# Varying an antibody Fv against an archaeal ThiS family protein

The site on this archaeal ThiS family protein posed a problem of mixed chemistry. Across its helix, strands and loops, hydrophobic side chains lay among acidic residues and lysines. Covering nonpolar surface is generally favorable, but stripping water from the neighboring charges is costly unless they find new partners.

Target sequence: MEIKVHYDFTQQELTGEMDIVELLEGSKLKELLQLIDAKIVKAGEDKNIDTTYKTTLVSGQLNGCVVFINGAAPEKLLEQELHDGDNIEFVYGFCGG

Starting Fv: VH: EVQLVQSGAEVKKPGESLKISCKGSGYDIIFSLIGWVRQMPGKGLEWMGIIALFLEMSRYSPSFQGQVTISADKSITTAYLQWSSLKASDTAMYYCARLGSRRDEGYGHWGQGTLVTVSS VL: DIVMTQTPLSSPVTLGQPASISCRSSQSLLGSNGTNYLYWLQQRPGQPPRLLIYEASNRFSGVPDRFSGSGAGTDFTLKISRVEAEDVGVYYCMQSSLKQTTFGGGTKVEIK

Predicted structure:
Amino acid sequence: MEIKVHYDFTQQELTGEMDIVELLEGSKLKELLQLIDAKIVKAGEDKNIDTTYKTTLVSGQLNGCVVFINGAAPEKLLEQELHDGDNIEFVYGFCGG
Amino acid sequence: EVQLVQSGAEVKKPGESLKISCKGSGYDIIFSLIGWVRQMPGKGLEWMGIIALFLEMSRYSPSFQGQVTISADKSITTAYLQWSSLKASDTAMYYCARLGSRRDEGYGHWGQGTLVTVSS
Amino acid sequence: DIVMTQTPLSSPVTLGQPASISCRSSQSLLGSNGTNYLYWLQQRPGQPPRLLIYEASNRFSGVPDRFSGSGAGTDFTLKISRVEAEDVGVYYCMQSSLKQTTFGGGTKVEIK
Repeated sequence: MEIKVHYDFTQQELTGEMDIVELLEGSKLKELLQLIDAKIVKAGEDKNIDTTYKTTLVSGQLNGCVVFINGAAPEKLLEQELHDGDNIEFVYGFCGG
Repeated sequence: EVQLVQSGAEVKKPGESLKISCKGSGYDIIFSLIGWVRQMPGKGLEWMGIIALFLEMSRYSPSFQGQVTISADKSITTAYLQWSSLKASDTAMYYCARLGSRRDEGYGHWGQGTLVTVSS
Repeated sequence: DIVMTQTPLSSPVTLGQPASISCRSSQSLLGSNGTNYLYWLQQRPGQPPRLLIYEASNRFSGVPDRFSGSGAGTDFTLKISRVEAEDVGVYYCMQSSLKQTTFGGGTKVEIK
């Protein structure tokens, strides 16, 4: 399934404004965020930029990052199941700092 | 460029276990989905299942659910296809293929194949 | 499950003549974004499959322009405008839905 991701401005030097992320059908928000954080860390390594405060999770929990799924807060938080074509927004604050 | 390199051909007896591999290399391969495809001798292509390398999460075709195990080691960007007890009917060529975006060049990169022969 | 039906099963063709391969799916392959999730593969004798056409009509990198794909929804066609000796092999249509991937039964193209 394809998930459309709209990054917070603090992430965008590593990710750009948006991304299309491919996941297996039935994946949850936590799996998406783990994948996104791995991409952010890899981009930071490639560019020699510290990513400590640009990732979405710290110790498996959202780190000051607000997440919307299709304009709404996830009802089941990290356990929220995603669907093909979902729009994910990181809308304000420093995701991870 | 993306490359998928599969393990070598296997000759086995019924009831033996087997694990074959598909090692991916190339830019961003870790974020790829890798599919497994069976081709029995003289037959067409059959989708067995798929794995997300980074997440190490898999899905199976209904026809292959419970028949094989699809797994990965993300640290070496390698997907695996495994049987706990081979049957003569498992004799086939097995391919791995990288799924890119479903919307563009999906299945544009294929491994060379692994021939598995199970003699009764 | 989505069933993919290819016709013909075998297509013997004189060198330099066209070939046409049909693929029908049991369900529409048209996504909500207007994209048809239909792919064409070529398998030459003794070789792994290779991608020819993605999203019904787009040629994959390095595929000669004598190959073209068309169609939408449930009905799709692969055409080879002038068959060459290197085009001998089996051609598969493939769909990759949200739940699974399925292949057509294959069409053998051979020189008569």

All structures and binding outcomes described here came from a structure prediction model, not from measurement. Residues were numbered sequentially along each chain, with binder residues marked VH or VL. Each trial was built on, and compared with, the best design so far, called the template.

## Trial 1: VH F54->L

VH F54, in CDR-H2, rested against the target helix at Q34, L35 and A38. With leucine in its place, the variant came out behind in the prediction and was set aside. Leucine still reached target L35 and A38 but not Q34, suggesting that the broader ring covered the helix better.

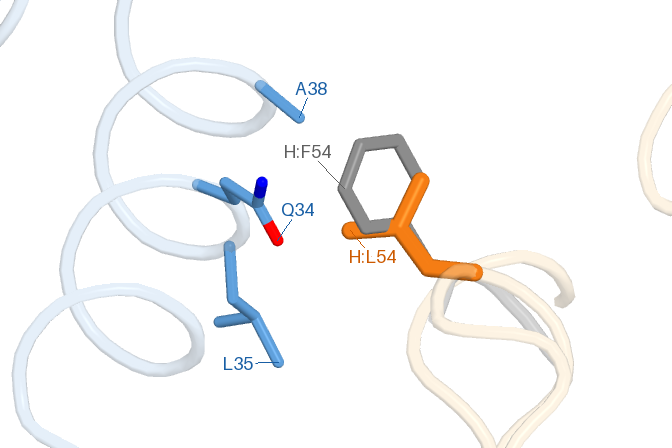
VH F54->L beside target Q34, L35 and A38, with the old side chain gray, the new one orange and target residues blue. The close-ups each come from a single predicted structure, whose polar contacts are dashed; a bond that most other predictions lack is treated as absent in the text.

## Trial 2: VH F54->N

The same helix-facing ring was exchanged for a small polar amide. This variant underperformed badly in silico, and phenylalanine stayed. The complex could not be modelled with confidence, so its contacts were unknown, but asparagine was probably a poorer partner than leucine for nonpolar target L35 and A38.

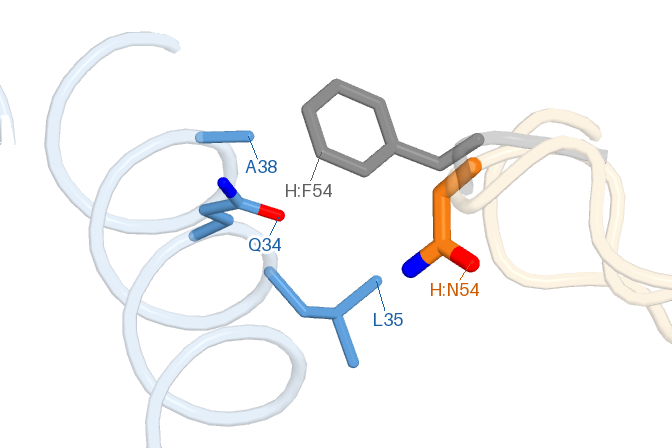
VH F54->N, laid onto the template's pose, with target Q34, L35 and A38.

## Trial 3: VL L98->P

VL L98, in CDR-L3, had no consistent contact with the target. The proline variant came out ahead in the prediction and became the template. VL P98 lay against target M1 and D84, while VH R103 gained contact with target I20. Proline restricts the backbone and may have held the loop in a shape suited to this surface.

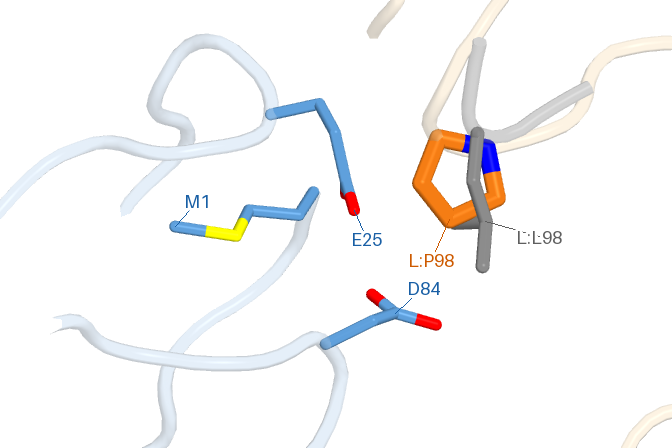
VL L98->P with target M1, E25 and D84.

## Trial 4: VL N33->F and VL Y37->R

Neither VL N33 nor VL Y37, both in CDR-L1, engaged the target steadily. Changed to phenylalanine and arginine, respectively, they gave a design that outperformed the template in silico, and both mutations were carried forward.

VL F33 spread across target E2, I3, K4, I20 and G85, and VL R37 formed salt bridges with target E2 and D84. VH L99 now met target E22, and VL S32 hydrogen-bonded to target D84. In exchange, VH Y27 stopped packing against target D46, and VH R102 lost its salt bridge to target D84. Both covering the strands and pairing the acids plausibly helped, but this trial could not separate them.

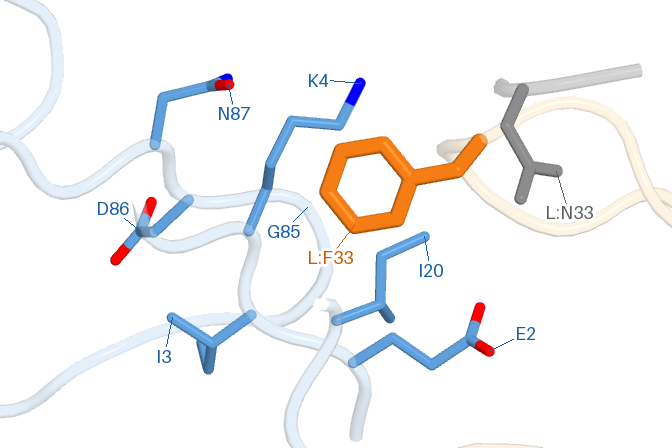
VL N33->F, with the old binder laid onto the new pose, near target E2, I3, K4, I20 and G85.

## Trial 5: VH L55->K and VL F33->K

Lysines replaced VH L55, which leaned on target E31 from CDR-H2, and VL F33, which covered the strand patch. The pair fell far behind in the prediction and was dropped.

VH K55 hydrogen-bonded to target Q34, and VL K33 retained only target K4 and G85. Contacts also disappeared between VH F31 and target K42, VH M57 and target E31, and VL S32 and target D84. Despite the nearby acids, positive charge apparently could not replace nonpolar packing at one or both positions.

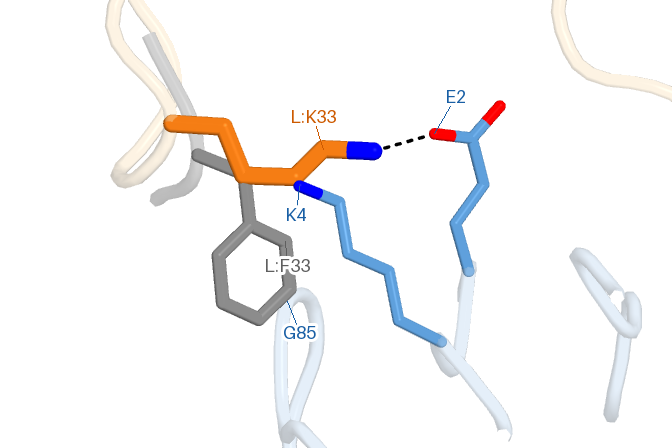
VL F33->K, with the old binder laid onto the new pose, near target E2, K4 and G85.

## Trial 6: VL F33->D

Here only the ring over target E2, I3, K4, I20 and G85 was changed. Aspartate underperformed in silico, leaving the template as it was. It made no lasting contact, and VH L99 and VL S32 lost their partners, although VH R102 gained a salt bridge to target E2. This single mutation pointed to the value of the ring, whose surface a short carboxylate could not supply.

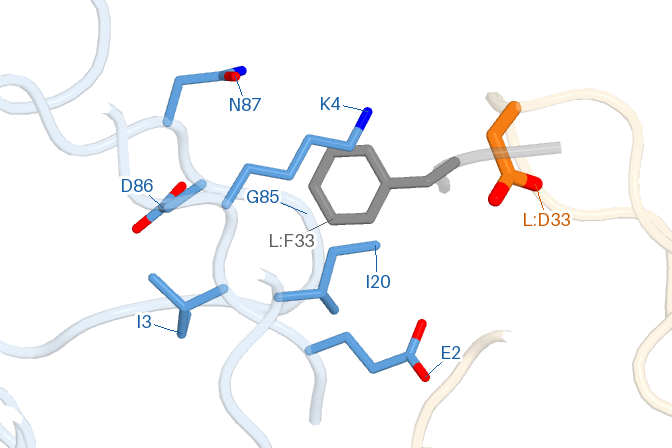
VL F33->D with target E2, I3, K4, I20 and G85.

## Trial 7: VH L99->V

VH L99, in CDR-H3, sat against target E22. Shortening it to valine left the prediction about level, and leucine was retained. Valine only grazed target E22, and VH R103 lost contact with target I20, so neither contact seemed to contribute much.

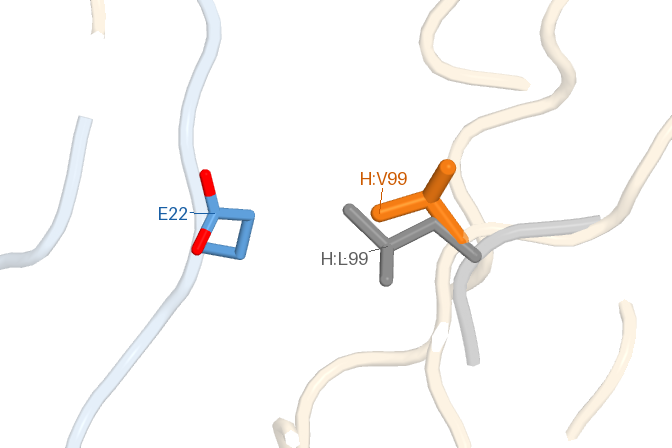
VH L99->V with target E22.

## Trial 8: VL S32->F

VL S32, in CDR-L1, made a hydrogen bond to target D84. Phenylalanine performed about as well in silico and was not adopted. Its ring lay against target D84 and G85. Either this packing offset the missing hydrogen bond or neither interaction mattered greatly.

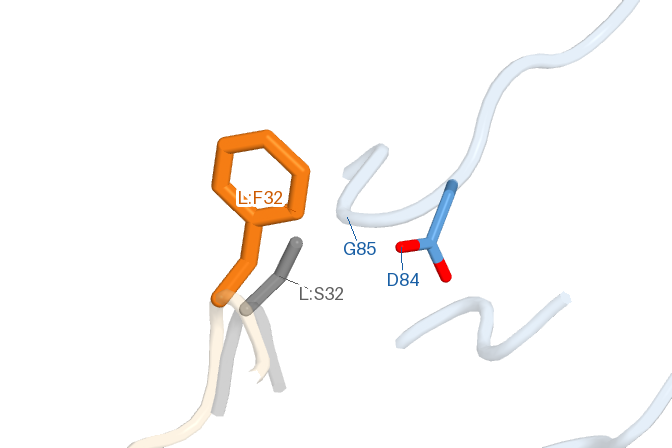
VL S32->F with target D84 and G85.

## Trial 9: VH F31->L and VH I50->V

VH F31, in CDR-H1, spanned target L35, A38, K39 and K42 on the helix, while VH I50, in CDR-H2, touched target L24. The design with both side chains reduced came out behind in the prediction and was discarded.

VH V50 still met target L24, but VH L31 reached only target K39. VH L55 picked up target Q34 and L35, whereas CDR-H3 lost packing against target E22 and I20. Reduced helix coverage at VH 31 was a likely cause, though the valine may have contributed.

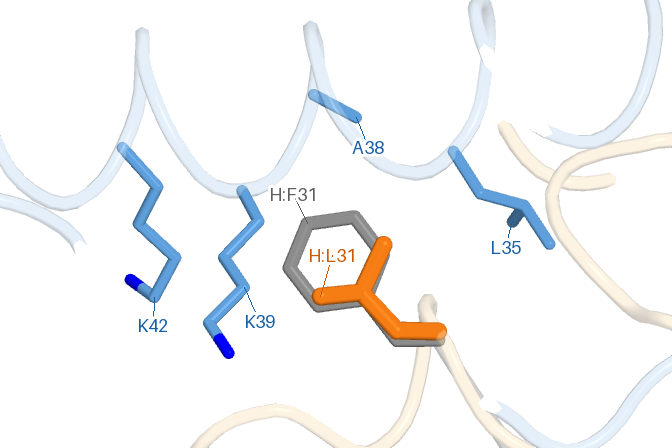
VH F31->L with target L35, A38, K39 and K42.

## Trial 10: VH M57->D

VH M57, in CDR-H2, lay alongside target E31. Aspartate made little difference in silico, so the template stood. VH D57 contacted target L24 instead, and VH L99 and VH R103 let go of target E22 and I20, respectively. Tolerance of so different a side chain suggested that the methionine played a minor part.

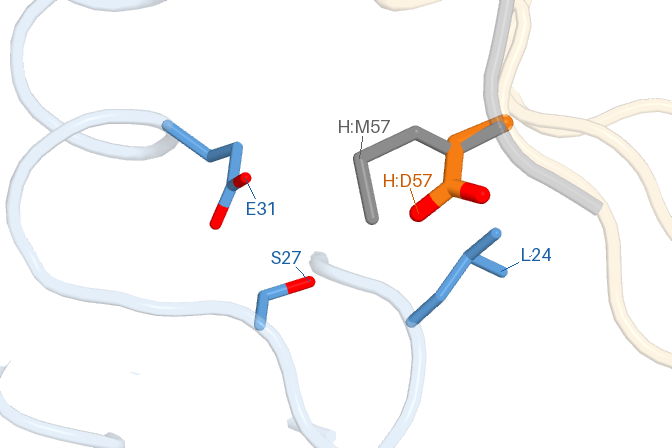
VH M57->D with target L24, S27 and E31.

## Trial 11: VH L99->Y and VL S32->G

Tyrosine replaced the leucine next to target E22, and glycine replaced the serine bonded to target D84. The prediction was roughly a tie, and neither mutation was kept. VH Y99 maintained contact with target E22, VL G32 merely brushed target D84 and G85, and VL F33 lost target I20. As in trials 7 and 8, both positions appeared tolerant of changes in size.

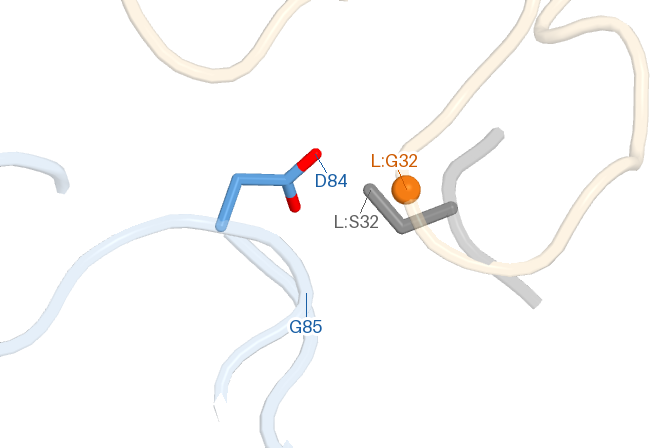
VL S32->G with target D84 and G85.

## Trial 12: VH Y27->W and VH F31->L

In the template's CDR-H1, VH Y27 touched target K42 and hydrogen-bonded to target D46, while VH F31 lay along the helix. The double mutant underperformed in silico and was not retained.

VH W27 found no steady partner, and VH L31 held only target L35. VH I30 gained target L35, A38 and K42, but VH F54 lost target Q34 and VH R103 lost target I20. The neighboring isoleucine apparently could not compensate for the changes, though the cost of each mutation remained unresolved.

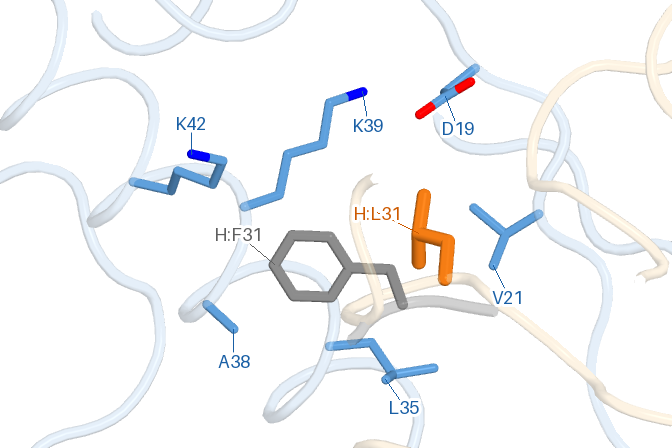
VH F31->L with target residues including L35, A38, K39 and K42.

## Trial 13: VH A52->D and VL F33->D

Aspartates replaced VH A52, which touched target L24 from CDR-H2, and the strand-covering VL F33. This design finished behind in the prediction, and the template was unchanged.

VH D52 stayed against target L24, while VL D33 sat near the like charge of target E2. VH R59 added packing against target E25, but VH L99 and VL S32 again lost their contacts. Given trial 6, the VL mutation could have explained the result alone, so little could be concluded about VH 52.

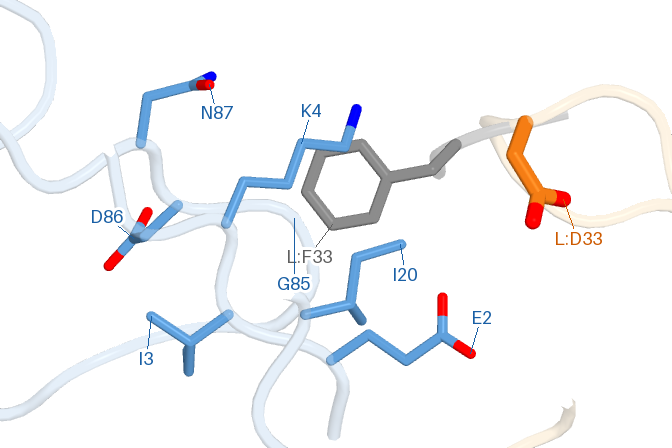
VL F33->D with target E2, I3, K4, I20 and G85.

## Trial 14: VH L55->D and VL K99->A

VH L55 rested on target E31, and VL K99, in CDR-L3, on target E25. With aspartate and alanine in their places, the variant underperformed by a wide margin in silico and was rejected.

VH D55 scarcely reached target E31. VL A99 made a backbone hydrogen bond to target E25, with which VH R59 gained packing and a salt bridge. Placing an acid near target E31 may have been costly. Both charged replacements of VH L55 accompanied large setbacks, but neither was tested alone.

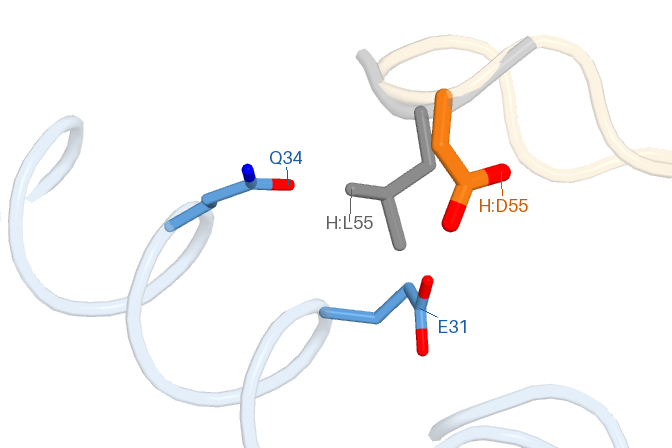
VH L55->D with target E31 and Q34.

## Trial 15: VH F31->V and VL S32->R

Valine replaced the ring spanning target L35, A38, K39 and K42, and arginine replaced the serine bonded to target D84. The prediction placed this pair far behind the template, which was kept.

VH V31 touched only target L35, and VL R32 lay against target D84 and G85. VH Y27 lost target K42 and D46, although VH L55 gained target Q34 and L35. Since VL 32 had tolerated other changes, the missing ring was the likelier cause, but a penalty from arginine could not be excluded.

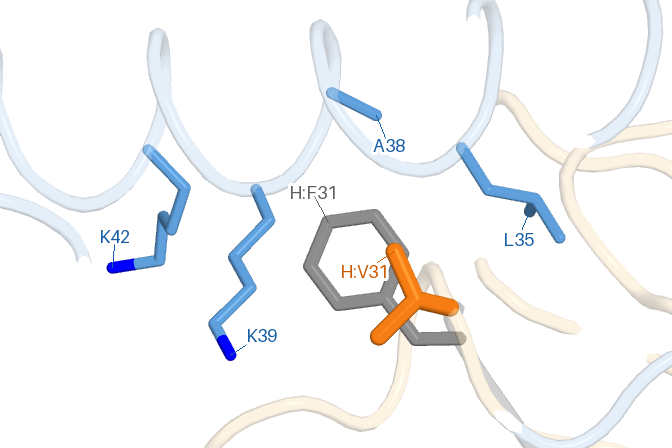
VH F31->V with target L35, A38, K39 and K42.

## Trial 16: VH R59->N and VH L99->K

VH R59, in CDR-H2, touched target L24 and hydrogen-bonded to the backbone of target E25, while VH L99 lay against target E22. Asparagine and lysine together came out ahead in the prediction, and both entered the template.

VH N59 preserved both of the arginine's interactions, and VH K99 added a salt bridge to its packing against target E22. VH D28 paired with target K42 as VH Y27 left it, and VH R102 replaced VH R103 against target I20. Charge pairing at VH 99 was a plausible explanation, since uncharged replacements had brought no gain, but neither mutation was isolated.

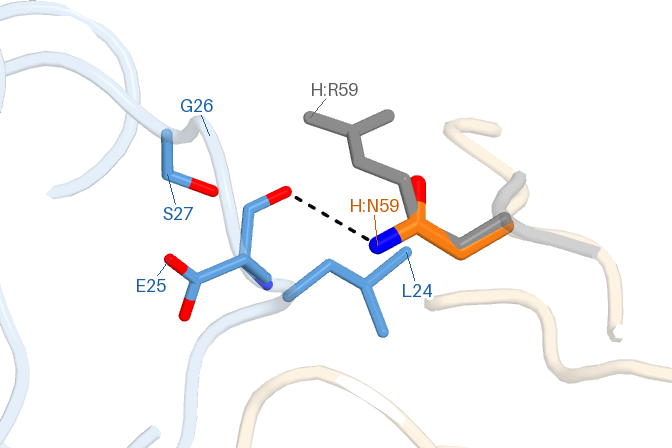
VH R59->N with target L24, E25, G26 and S27.

## The final design

The best design of the series carried VH R59->N, VH L99->K, VL N33->F, VL Y37->R and VL L98->P. It far outperformed the starting Fv in silico, and its interface was predicted with confidence.

Final Fv: VH: EVQLVQSGAEVKKPGESLKISCKGSGYDIIFSLIGWVRQMPGKGLEWMGIIALFLEMSNYSPSFQGQVTISADKSITTAYLQWSSLKASDTAMYYCARKGSRRDEGYGHWGQGTLVTVSS VL: DIVMTQTPLSSPVTLGQPASISCRSSQSLLGSFGTNRLYWLQQRPGQPPRLLIYEASNRFSGVPDRFSGSGAGTDFTLKISRVEAEDVGVYYCMQSSPKQTTFGGGTKVEIK

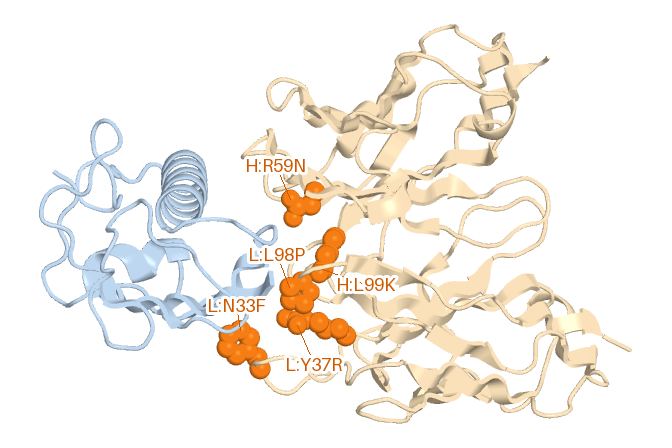
The whole final complex, with the target pale blue, the binder pale orange and side chains that differ from the start as orange spheres.

## What the predictions favored

The predictions favored aromatic rings on two target patches: VH F31 and VH F54 on the helix around L35 and A38, and VL F33 on the strands around I3 and I20. Single mutations supported VH F54 and VL F33, whereas the evidence for VH F31, and for nonpolar VH L55 beside target E31, came from pairs. Proline was preferred to leucine at VL 98, and VH L33, I50, A52 and N59 gathered around target L24.

Around this packing, the best design matched target charges with opposite ones. VL R37 paired with target E2 and D84, VH K99 with target E22, VH R102 with target E2, VH R103 with target D19, and VH D28 with target K42. VH 57 and VL 32 left room for variation. By these predictions, the changes to avoid were smaller or polar replacements for the three rings, a charge of either sign at VL 33, and probably any charge at VH 55.